# Antibody substitutions against a phage gp6-like head-tail connector protein

The target was a phage gp6-like head-tail connector protein: MTAPVSLTEAKLFLRVEHEAEDGLIQTLIDAARARVEGEVGLCLTSTSPAPLRLAVMMLVMRAYERGDGEMSAAPVEGWIAPYRVVRL

The starting antibody Fv, numbered sequentially along each chain, was: VH: EVQLVQSGAEVKKPGSSVKVSCKASGGSIIRYLFSWVRQAPGQGLEWMGVIFRILRIENYAQKFQGRVTITADESTSTAYMELSSLRSEDTAVYYCARSDTSPETLFSAAYWGQGTLVTVSS VL: NFMLTQPHSVSESPGKTVTISCTRSSGSIGINGVQWYQQRPGSAPTTVIYDNDKRFSGVPDRFSGSIDSSSNSASLTISGLKTEDEADYYCQSTDIQGFDVVFGGGTKLTVL

Here is the predicted structure of the unmutated complex.
Amino acid sequence: MTAPVSLTEAKLFLRVEHEAEDGLIQTLIDAARARVEGEVGLCLTSTSPAPLRLAVMMLVMRAYERGDGEMSAAPVEGWIAPYRVVRL
Amino acid sequence: EVQLVQSGAEVKKPGSSVKVSCKASGGSIIRYLFSWVRQAPGQGLEWMGVIFRILRIENYAQKFQGRVTITADESTSTAYMELSSLRSEDTAVYYCARSDTSPETLFSAAYWGQGTLVTVSS
Amino acid sequence: NFMLTQPHSVSESPGKTVTISCTRSSGSIGINGVQWYQQRPGSAPTTVIYDNDKRFSGVPDRFSGSIDSSSNSASLTISGLKTEDEADYYCQSTDIQGFDVVFGGGTKLTVL
Repeated sequence: MTAPVSLTEAKLFLRVEHEAEDGLIQTLIDAARARVEGEVGLCLTSTSPAPLRLAVMMLVMRAYERGDGEMSAAPVEGWIAPYRVVRL
Repeated sequence: EVQLVQSGAEVKKPGSSVKVSCKASGGSIIRYLFSWVRQAPGQGLEWMGVIFRILRIENYAQKFQGRVTITADESTSTAYMELSSLRSEDTAVYYCARSDTSPETLFSAAYWGQGTLVTVSS
Repeated sequence: NFMLTQPHSVSESPGKTVTISCTRSSGSIGINGVQWYQQRPGSAPTTVIYDNDKRFSGVPDRFSGSIDSSSNSASLTISGLKTEDEADYYCQSTDIQGFDVVFGGGTKLTVL
């Protein structure tokens, strides 16, 4: 019960059946987690609310498909906003 | 192109159960959001439940909680909906529907099965 | 939970423009996306609009979707009406927190 999205889950979602990109995909998972955690102000785990785990997965997919590594949370804003911790 | 092919029509007695299948061309069930929706004769669309297996997401409409079970078998590329304790008002066409995988499409039913008529009568 | 309210029926002549409304009872319309489905008699529904205003593949650009935040409603607009557009139209949205999916009651479009 560690990461909100595992390497195995990400590879299944991306339809990646080889190990050649494991390092890249793991880096994308770590970056996507950090982006969502930064937006909501919470640490994420495998037991985090489903919308947050889904947001991480979607950011990994978009970064992988575009190849540019961009981690904008805009596409998932509606999913994560309710969880955002207000900071003053 | 994705096709969702559902099992054939069924006639059931009150109190029994029905299990409707939905086979997806293209193979994968677990990487998509699958929904089950029904439509009684002359009525609108009614959501029953959703499954997204890869992230362990499963939810049912309150009306059906305790009577409906949605499952998926990746090895046969088939989703199932089982409805128990059938009543005459459960007479409807039952549809399976699948999403795509982008944030903009995940909650849209991009592909629909042909529907399965379930008739509940004495 | 929330409700999506649609008119029971609308009608308009071929070549004209019709708008079908979809009003959300609570929470802001469009935040989690609004979908529109077309259902012809005896057929399964098909997707017309997803994510508020995006046309599904193969849908003519005479179909458009929009959001009006002030009335908390979504609209499906069909211009250049054709007799083949005669169908039932459903809006749909989601409460992502509970993964609750909601359909509007449906609108029968008659093309006279």

All structures and outcomes below were computational predictions, and none was confirmed by experiment.

## Design 1: heavy R31Q + I54R

Heavy R31Q + I54R was predicted to impair binding severely. Heavy Arg31 had hydrogen-bonded to the backbone of target Phe13, while heavy Ile54 lay against target Leu12 and Phe13. No reliable binding geometry emerged, but placing a charge on that hydrophobic patch was one plausible cost.

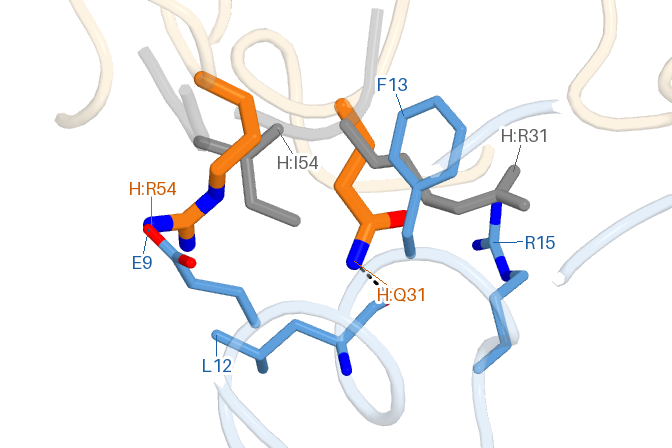
Heavy R31Q + I54R near target Glu9, Leu12, Phe13 and Arg15, with old side chains gray, new ones orange and target residues blue. The close-ups each come from a single predicted structure, whose polar contacts are dashed; the text counts only contacts that most of the models share.

## Design 2: heavy E104N + F107W

With heavy E104N + F107W, predicted binding was much weaker. Heavy Glu104 had formed a salt bridge with target Arg62, and heavy Phe107 had contacted target Leu54 and Trp79. The new complex was uncertain, leaving both lost charge and added bulk as possible causes.

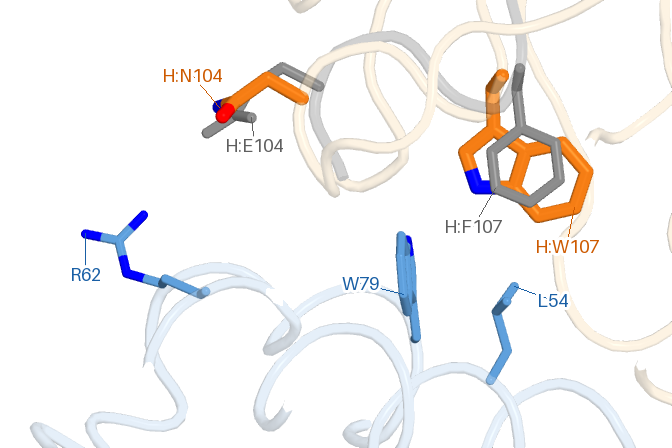
Heavy E104N + F107W with target Leu54, Arg62 and Trp79.

## Design 3: heavy I54Y + P103W

Heavy I54Y + P103W was predicted to be strongly deleterious, and the antibody could not be placed reliably. Large aromatic rings may have crowded the sites where heavy Ile54 had met target Leu12 and Phe13, or heavy Pro103 had met target Met58 and Pro75.

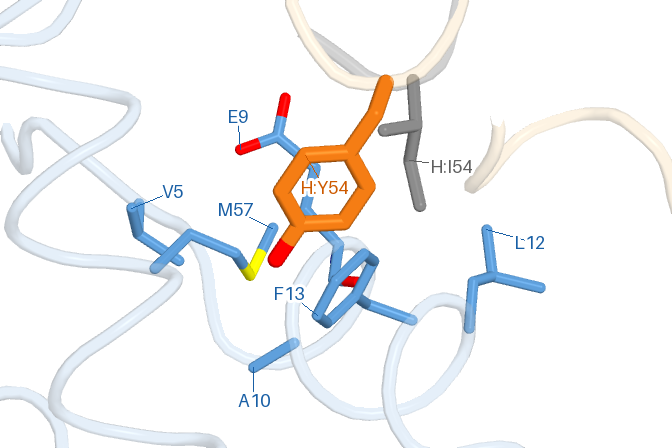
Heavy I54Y, laid onto the earlier design's pose, near target Glu9, Leu12 and Phe13.

## Design 4: light I96L + Q97K

Light I96L + Q97K was predicted to be neutral and was not retained. Light Leu96 kept target Trp79, exchanged Pro51 for Pro82 and made a backbone hydrogen bond to Tyr83. Light Lys97 lost target Tyr83, and heavy Tyr32 lost its hydrogen bond to target Arg15, so gains and losses may have cancelled.

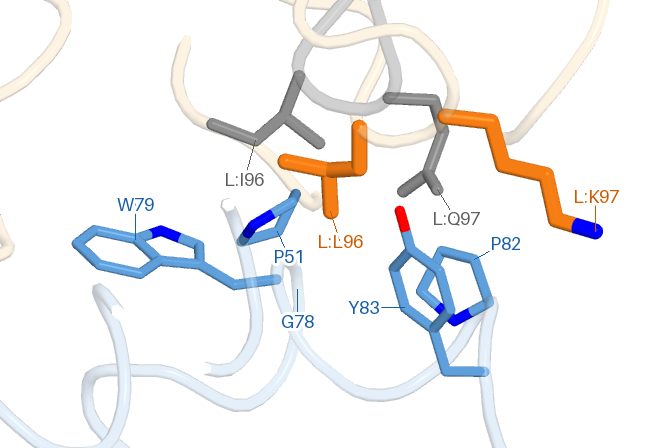
Light I96L + Q97K with target Pro51, Trp79, Pro82 and Tyr83.

## Design 5: heavy L55H + light N32H

The heavy L55H + light N32H variant was predicted to bind far more weakly, with no dependable structure. Heavy Leu55 had rested on target Leu54 and Met57, whereas light Asn32 only grazed target Gly78. Polar histidine on the hydrophobic patch seemed the likelier problem, although neither substitution was tested alone.

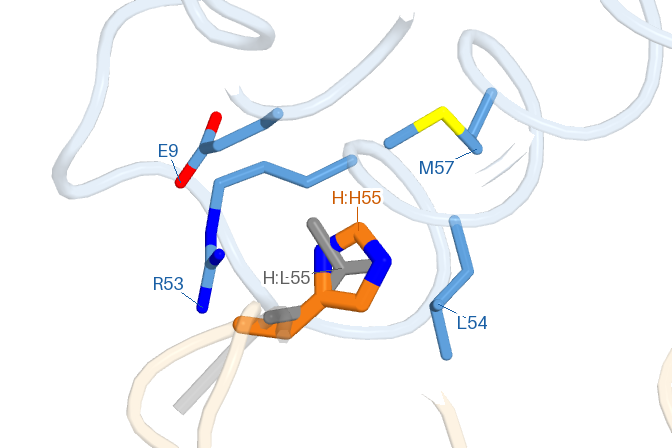
Heavy L55H beside target Arg53, Leu54 and Met57.

## Design 6: heavy S102F + light N32Q

Heavy S102F + light N32Q left predicted binding essentially unchanged and was not kept. Two marginal contacts became closer: heavy Phe102 leaned on target Met61, and light Gln32 hydrogen-bonded to the backbone of target Gly78. Added contacts thus did not guarantee a benefit.

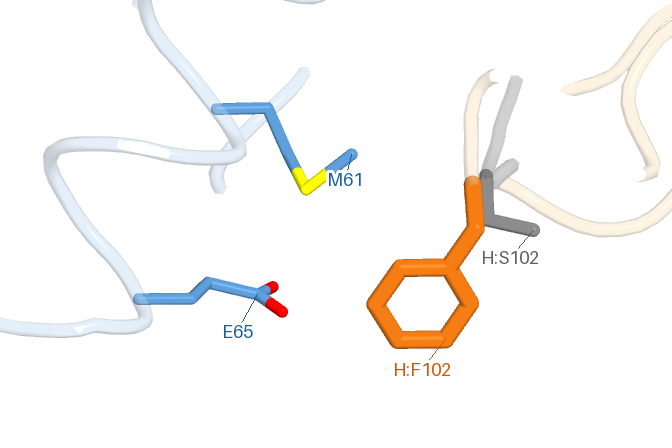
Heavy S102F near target Met61 and Glu65.

## Design 7: heavy Y32V + light F99H

Predicted binding was far weaker after heavy Y32V + light F99H, and the complex was poorly defined. Valine could not reproduce the hydrogen bond from heavy Tyr32 to target Arg15. Histidine may also have been too polar for the surface that light Phe99 had covered, formed by target Ala50, Pro51 and Leu54.

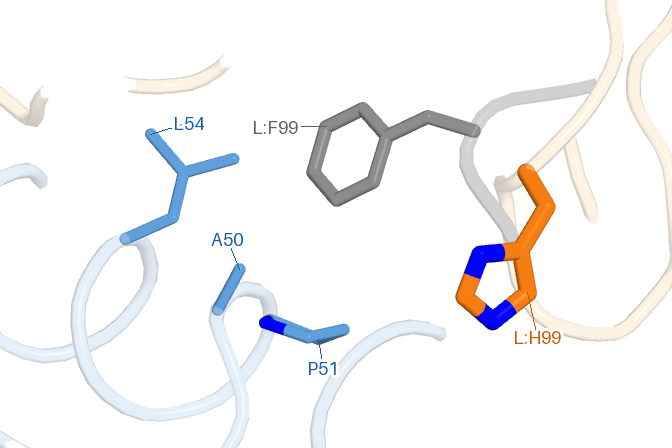
Light F99H, laid onto the earlier design's pose, with target Ala50, Pro51 and Leu54.

## Design 8: heavy T101L + light Q97L

Heavy T101L + light Q97L was predicted to be neutral, so the start remained the running best. Both leucines kept their predecessors' partners: target Phe13 for heavy Leu101, and target Pro82 and Tyr83 for light Leu97. Greater hydrophobicity brought no evident advantage here.

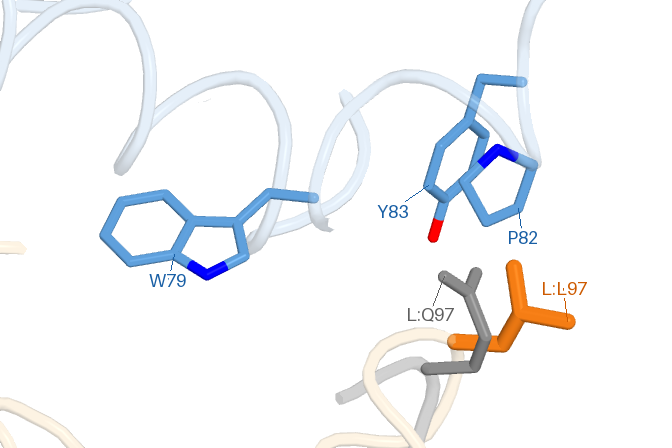
Light Q97L near target Trp79, Pro82 and Tyr83.

## Design 9: heavy F34I + T105S

Heavy F34I + T105S was predicted to improve binding and became the running best. Neither position touched the target consistently before or after, so direct contacts did not explain the gain. An indirect effect on loop shape was possible.

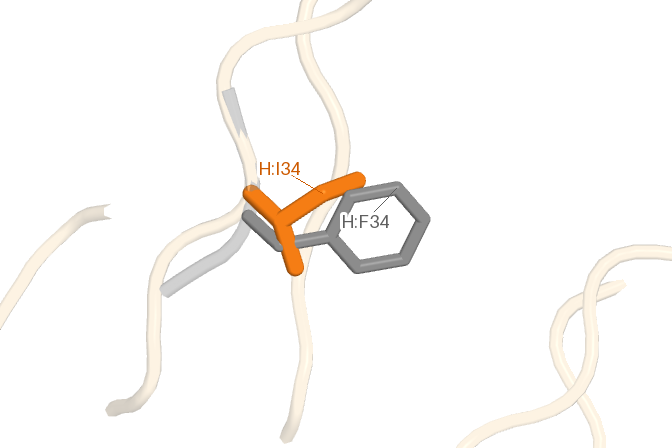
Heavy F34I, with no target residue close enough to be drawn.

## Design 10: heavy Y32R + L55V

Adding heavy Y32R + L55V to the new running best was predicted to impair binding greatly, leaving the antibody's placement unresolved. Heavy Tyr32 had brushed target Arg15, which might repel an arginine. Valine may also have been too short to replace heavy Leu55 against target Leu54 and Met57.

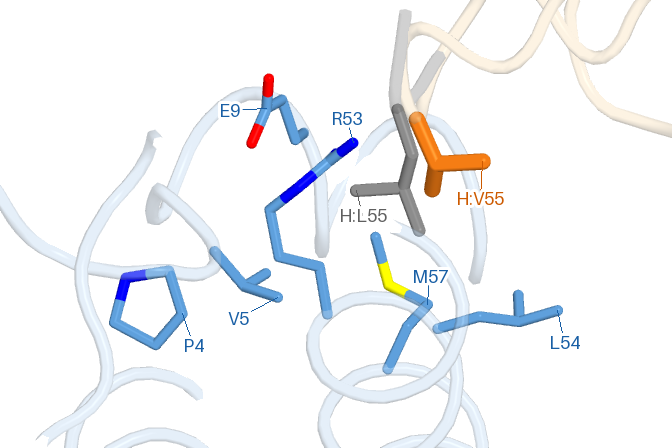
Heavy L55V with target Glu9, Arg53, Leu54 and Met57.

## Design 11: heavy I54H + P103M

Heavy I54H + P103M made predicted binding much weaker. Heavy Ile54 had contacted target Glu9, Leu12 and Phe13, and heavy Pro103 had contacted target Met58, Pro75 and Trp79. Without a trustworthy complex, histidine's polarity and methionine's length remained only candidate explanations.

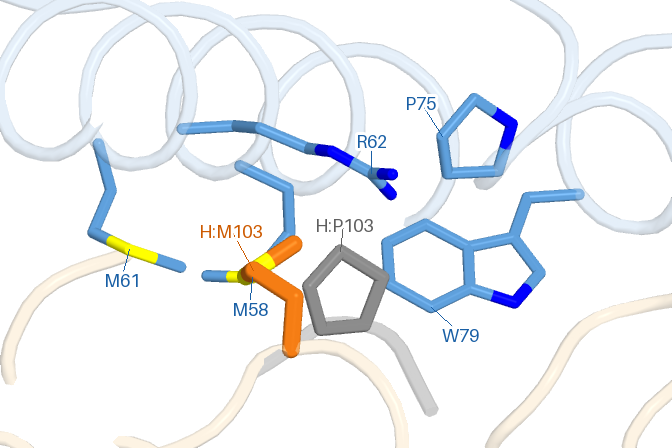
Heavy P103M, laid onto the earlier design's pose, near target Met58, Pro75 and Trp79.

## Design 12: heavy P103T

Heavy P103T alone was predicted to be neutral and was not carried forward. Threonine preserved proline's contacts with target Met58, Pro75 and Trp79 and added a hydrogen bond to Arg62. A small polar residue apparently fitted, though the bond brought no clear gain.

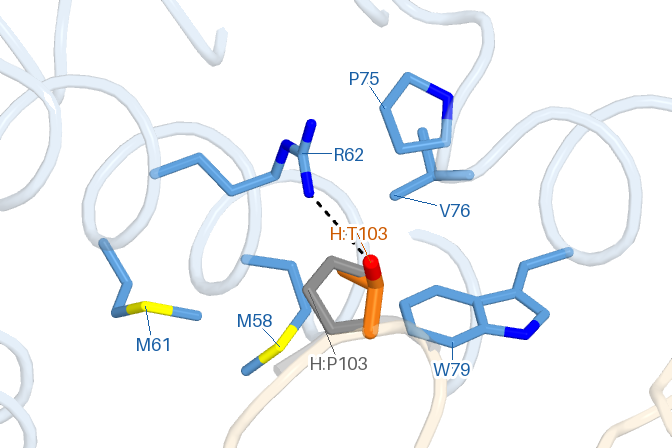
Heavy P103T among target Met58, Arg62, Pro75 and Trp79.

## Design 13: heavy T101W

Heavy T101W was predicted to be deleterious. Threonine had sat against target Phe13, while tryptophan's contacts could not be established. Since leucine had been tolerated in design 8, the large, rigid indole was a likelier obstacle than the loss of the hydroxyl.

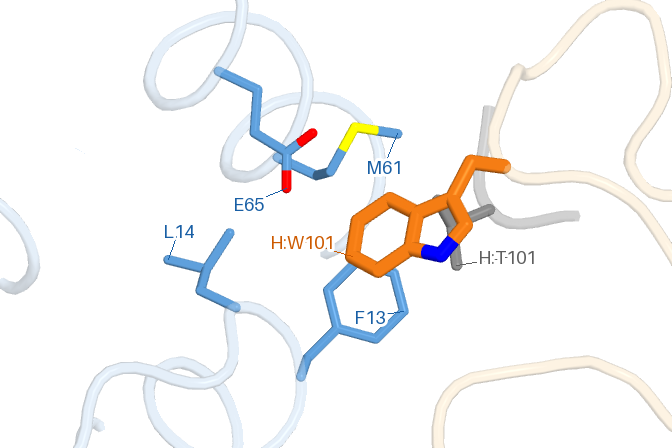
Heavy T101W near target Phe13, Leu14, Met61 and Glu65.

## Design 14: heavy R31K + L55F

With heavy R31K + L55F, the antibody was predicted to bind much more weakly and had no reliable orientation. Lysine kept the charge of heavy Arg31 but perhaps not its hydrogen bond to the target Phe13 backbone. Phenylalanine was hydrophobic like heavy Leu55 but may have fitted poorly against target Leu54 and Met57.

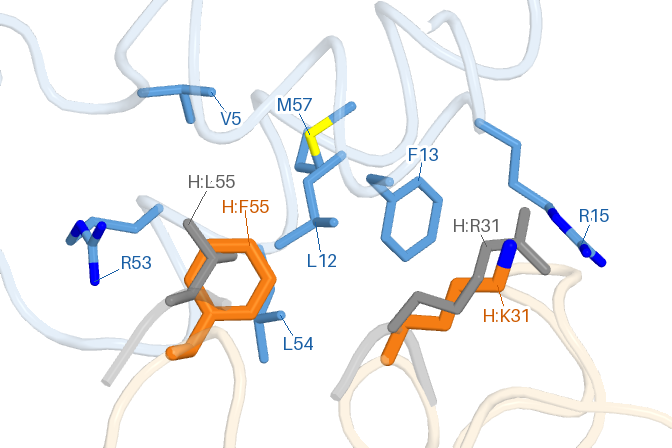
Heavy R31K + L55F with target Phe13, Arg15, Leu54 and Met57.

## Design 15: heavy T101L + light Q97K

Heavy T101L + light Q97K made predicted binding much stronger and became the running best. Heavy Leu101 still met target Phe13, while light Lys97 reached target Pro82 and Tyr83, where glutamine in the previous running best met only Pro82. Elsewhere, heavy Leu55 gained target Glu9, light Ile96 gained target Pro82, and heavy Phe107 lost target Leu54.

Each substitution had appeared in a neutral pair (designs 4 and 8), so the gain probably depended on their combination or on heavy F34I + T105S.

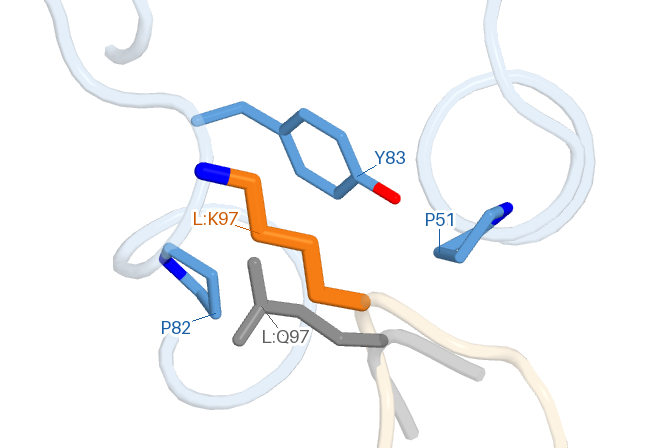
Light Q97K beside target Pro51, Pro82 and Tyr83.

## Design 16: heavy Y32M

Heavy Y32M was predicted to impair binding. Tyrosine had only skimmed target Arg15, and methionine made no persistent contact. Heavy Phe107 also lost target Trp79 while heavy Leu55 gained target Val5, suggesting that the tyrosine helped position the neighbouring loops.

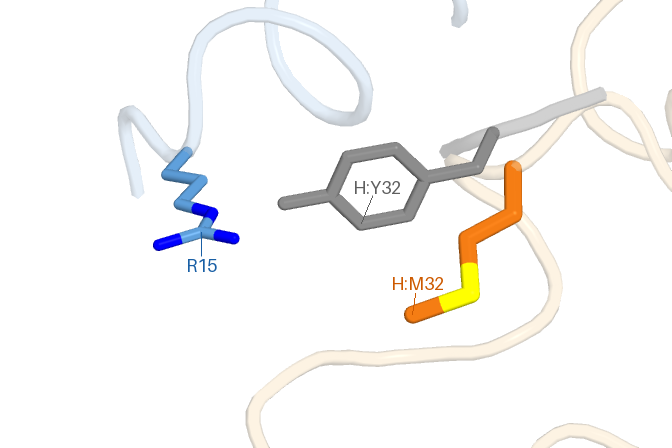
Heavy Y32M near target Arg15.

## Design 17: heavy P103T

Heavy P103T, now applied to design 15, was predicted to be strongly beneficial and became the running best. Proline had contacted target Met58, Arg62, Pro75 and Val76, whereas threonine merely grazed Met58 and Trp79. However, heavy Leu101 gained target Leu54 and Trp79, and heavy Glu104 gained target Pro75, although heavy Phe107 lost target Trp79.

Removing proline's backbone constraint may have let heavy Leu101 settle further into the interface. That would fit the neutral result in design 12, which lacked this leucine.

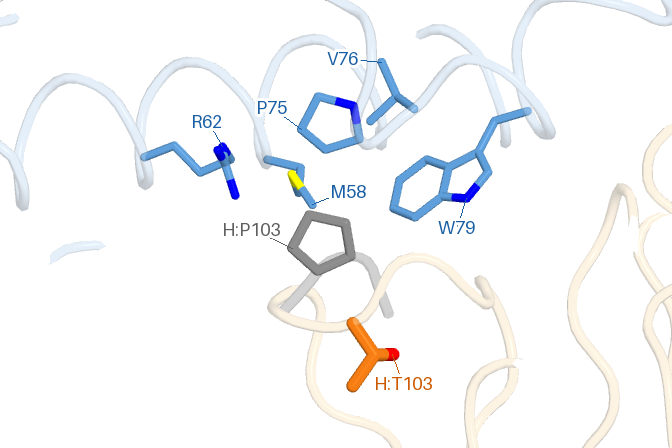
Heavy P103T with target Met58, Arg62, Pro75, Val76 and Trp79.

## Design 18: heavy F52H + L106V

Predicted binding was far weaker with heavy F52H + L106V. Heavy His52 kept target Phe13 but lost Leu54, and heavy Val106 kept target Trp79 but lost Pro51 and Leu54. Heavy Arg31 and Ile54 also lost packing against target Phe13. A new hydrogen bond from heavy Arg56 to the target Ser46 backbone apparently could not offset the reduced hydrophobic coverage.

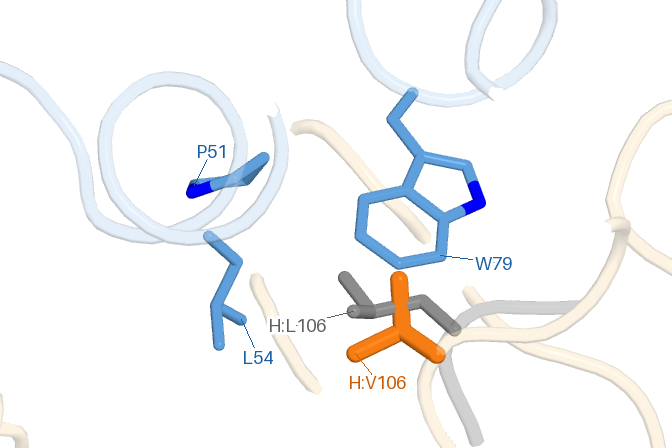
Heavy L106V near target Pro51, Leu54 and Trp79.

## The final design and what the predictions favored

Design 17 was the best overall and was predicted to bind far more tightly than the start. It carried heavy F34I + T101L + P103T + T105S and light Q97K: VH: EVQLVQSGAEVKKPGSSVKVSCKASGGSIIRYLISWVRQAPGQGLEWMGVIFRILRIENYAQKFQGRVTITADESTSTAYMELSSLRSEDTAVYYCARSDLSTESLFSAAYWGQGTLVTVSS VL: NFMLTQPHSVSESPGKTVTISCTRSSGSIGINGVQWYQQRPGSAPTTVIYDNDKRFSGVPDRFSGSIDSSSNSASLTISGLKTEDEADYYCQSTDIKGFDVVFGGGTKLTVL

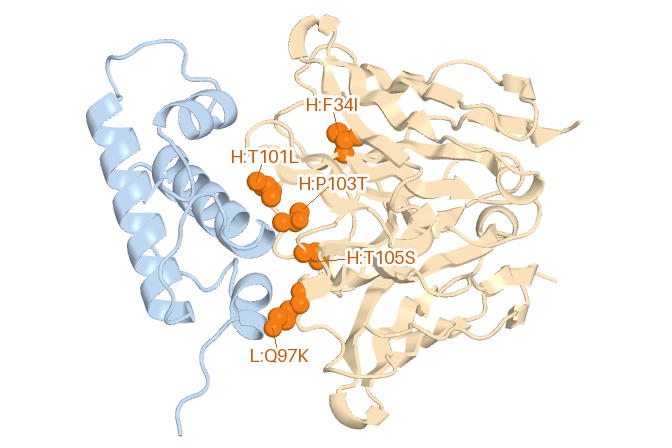
The final complex, with the target pale blue, the binder pale orange and side chains differing from the start as orange spheres.

The predictions favored hydrophobic coverage of target Phe13, Leu54 and Trp79 and their neighbours, supplied by aromatic heavy Phe52 and light Phe99 and by aliphatic heavy Ile54, Leu55, Ile57, Leu101 and Leu106 and light Ile96. Around these, they favored keeping heavy Arg31 at the target Phe13 backbone, heavy Tyr32 beside it and heavy Glu104 near target Pro75. Light Lys97 suited target Pro82 and Tyr83 in combination with heavy Leu101, and the small heavy Thr103 helped only once that pair was present.

The predictions disfavored charge or histidine on the hydrophobic patch, shortening its leucines to valine, and tryptophan at heavy positions 101, 103 or 107, although most of this evidence came from paired substitutions. Overall, they favored closely fitting nonpolar side chains over added bulk or extra hydrogen bonds.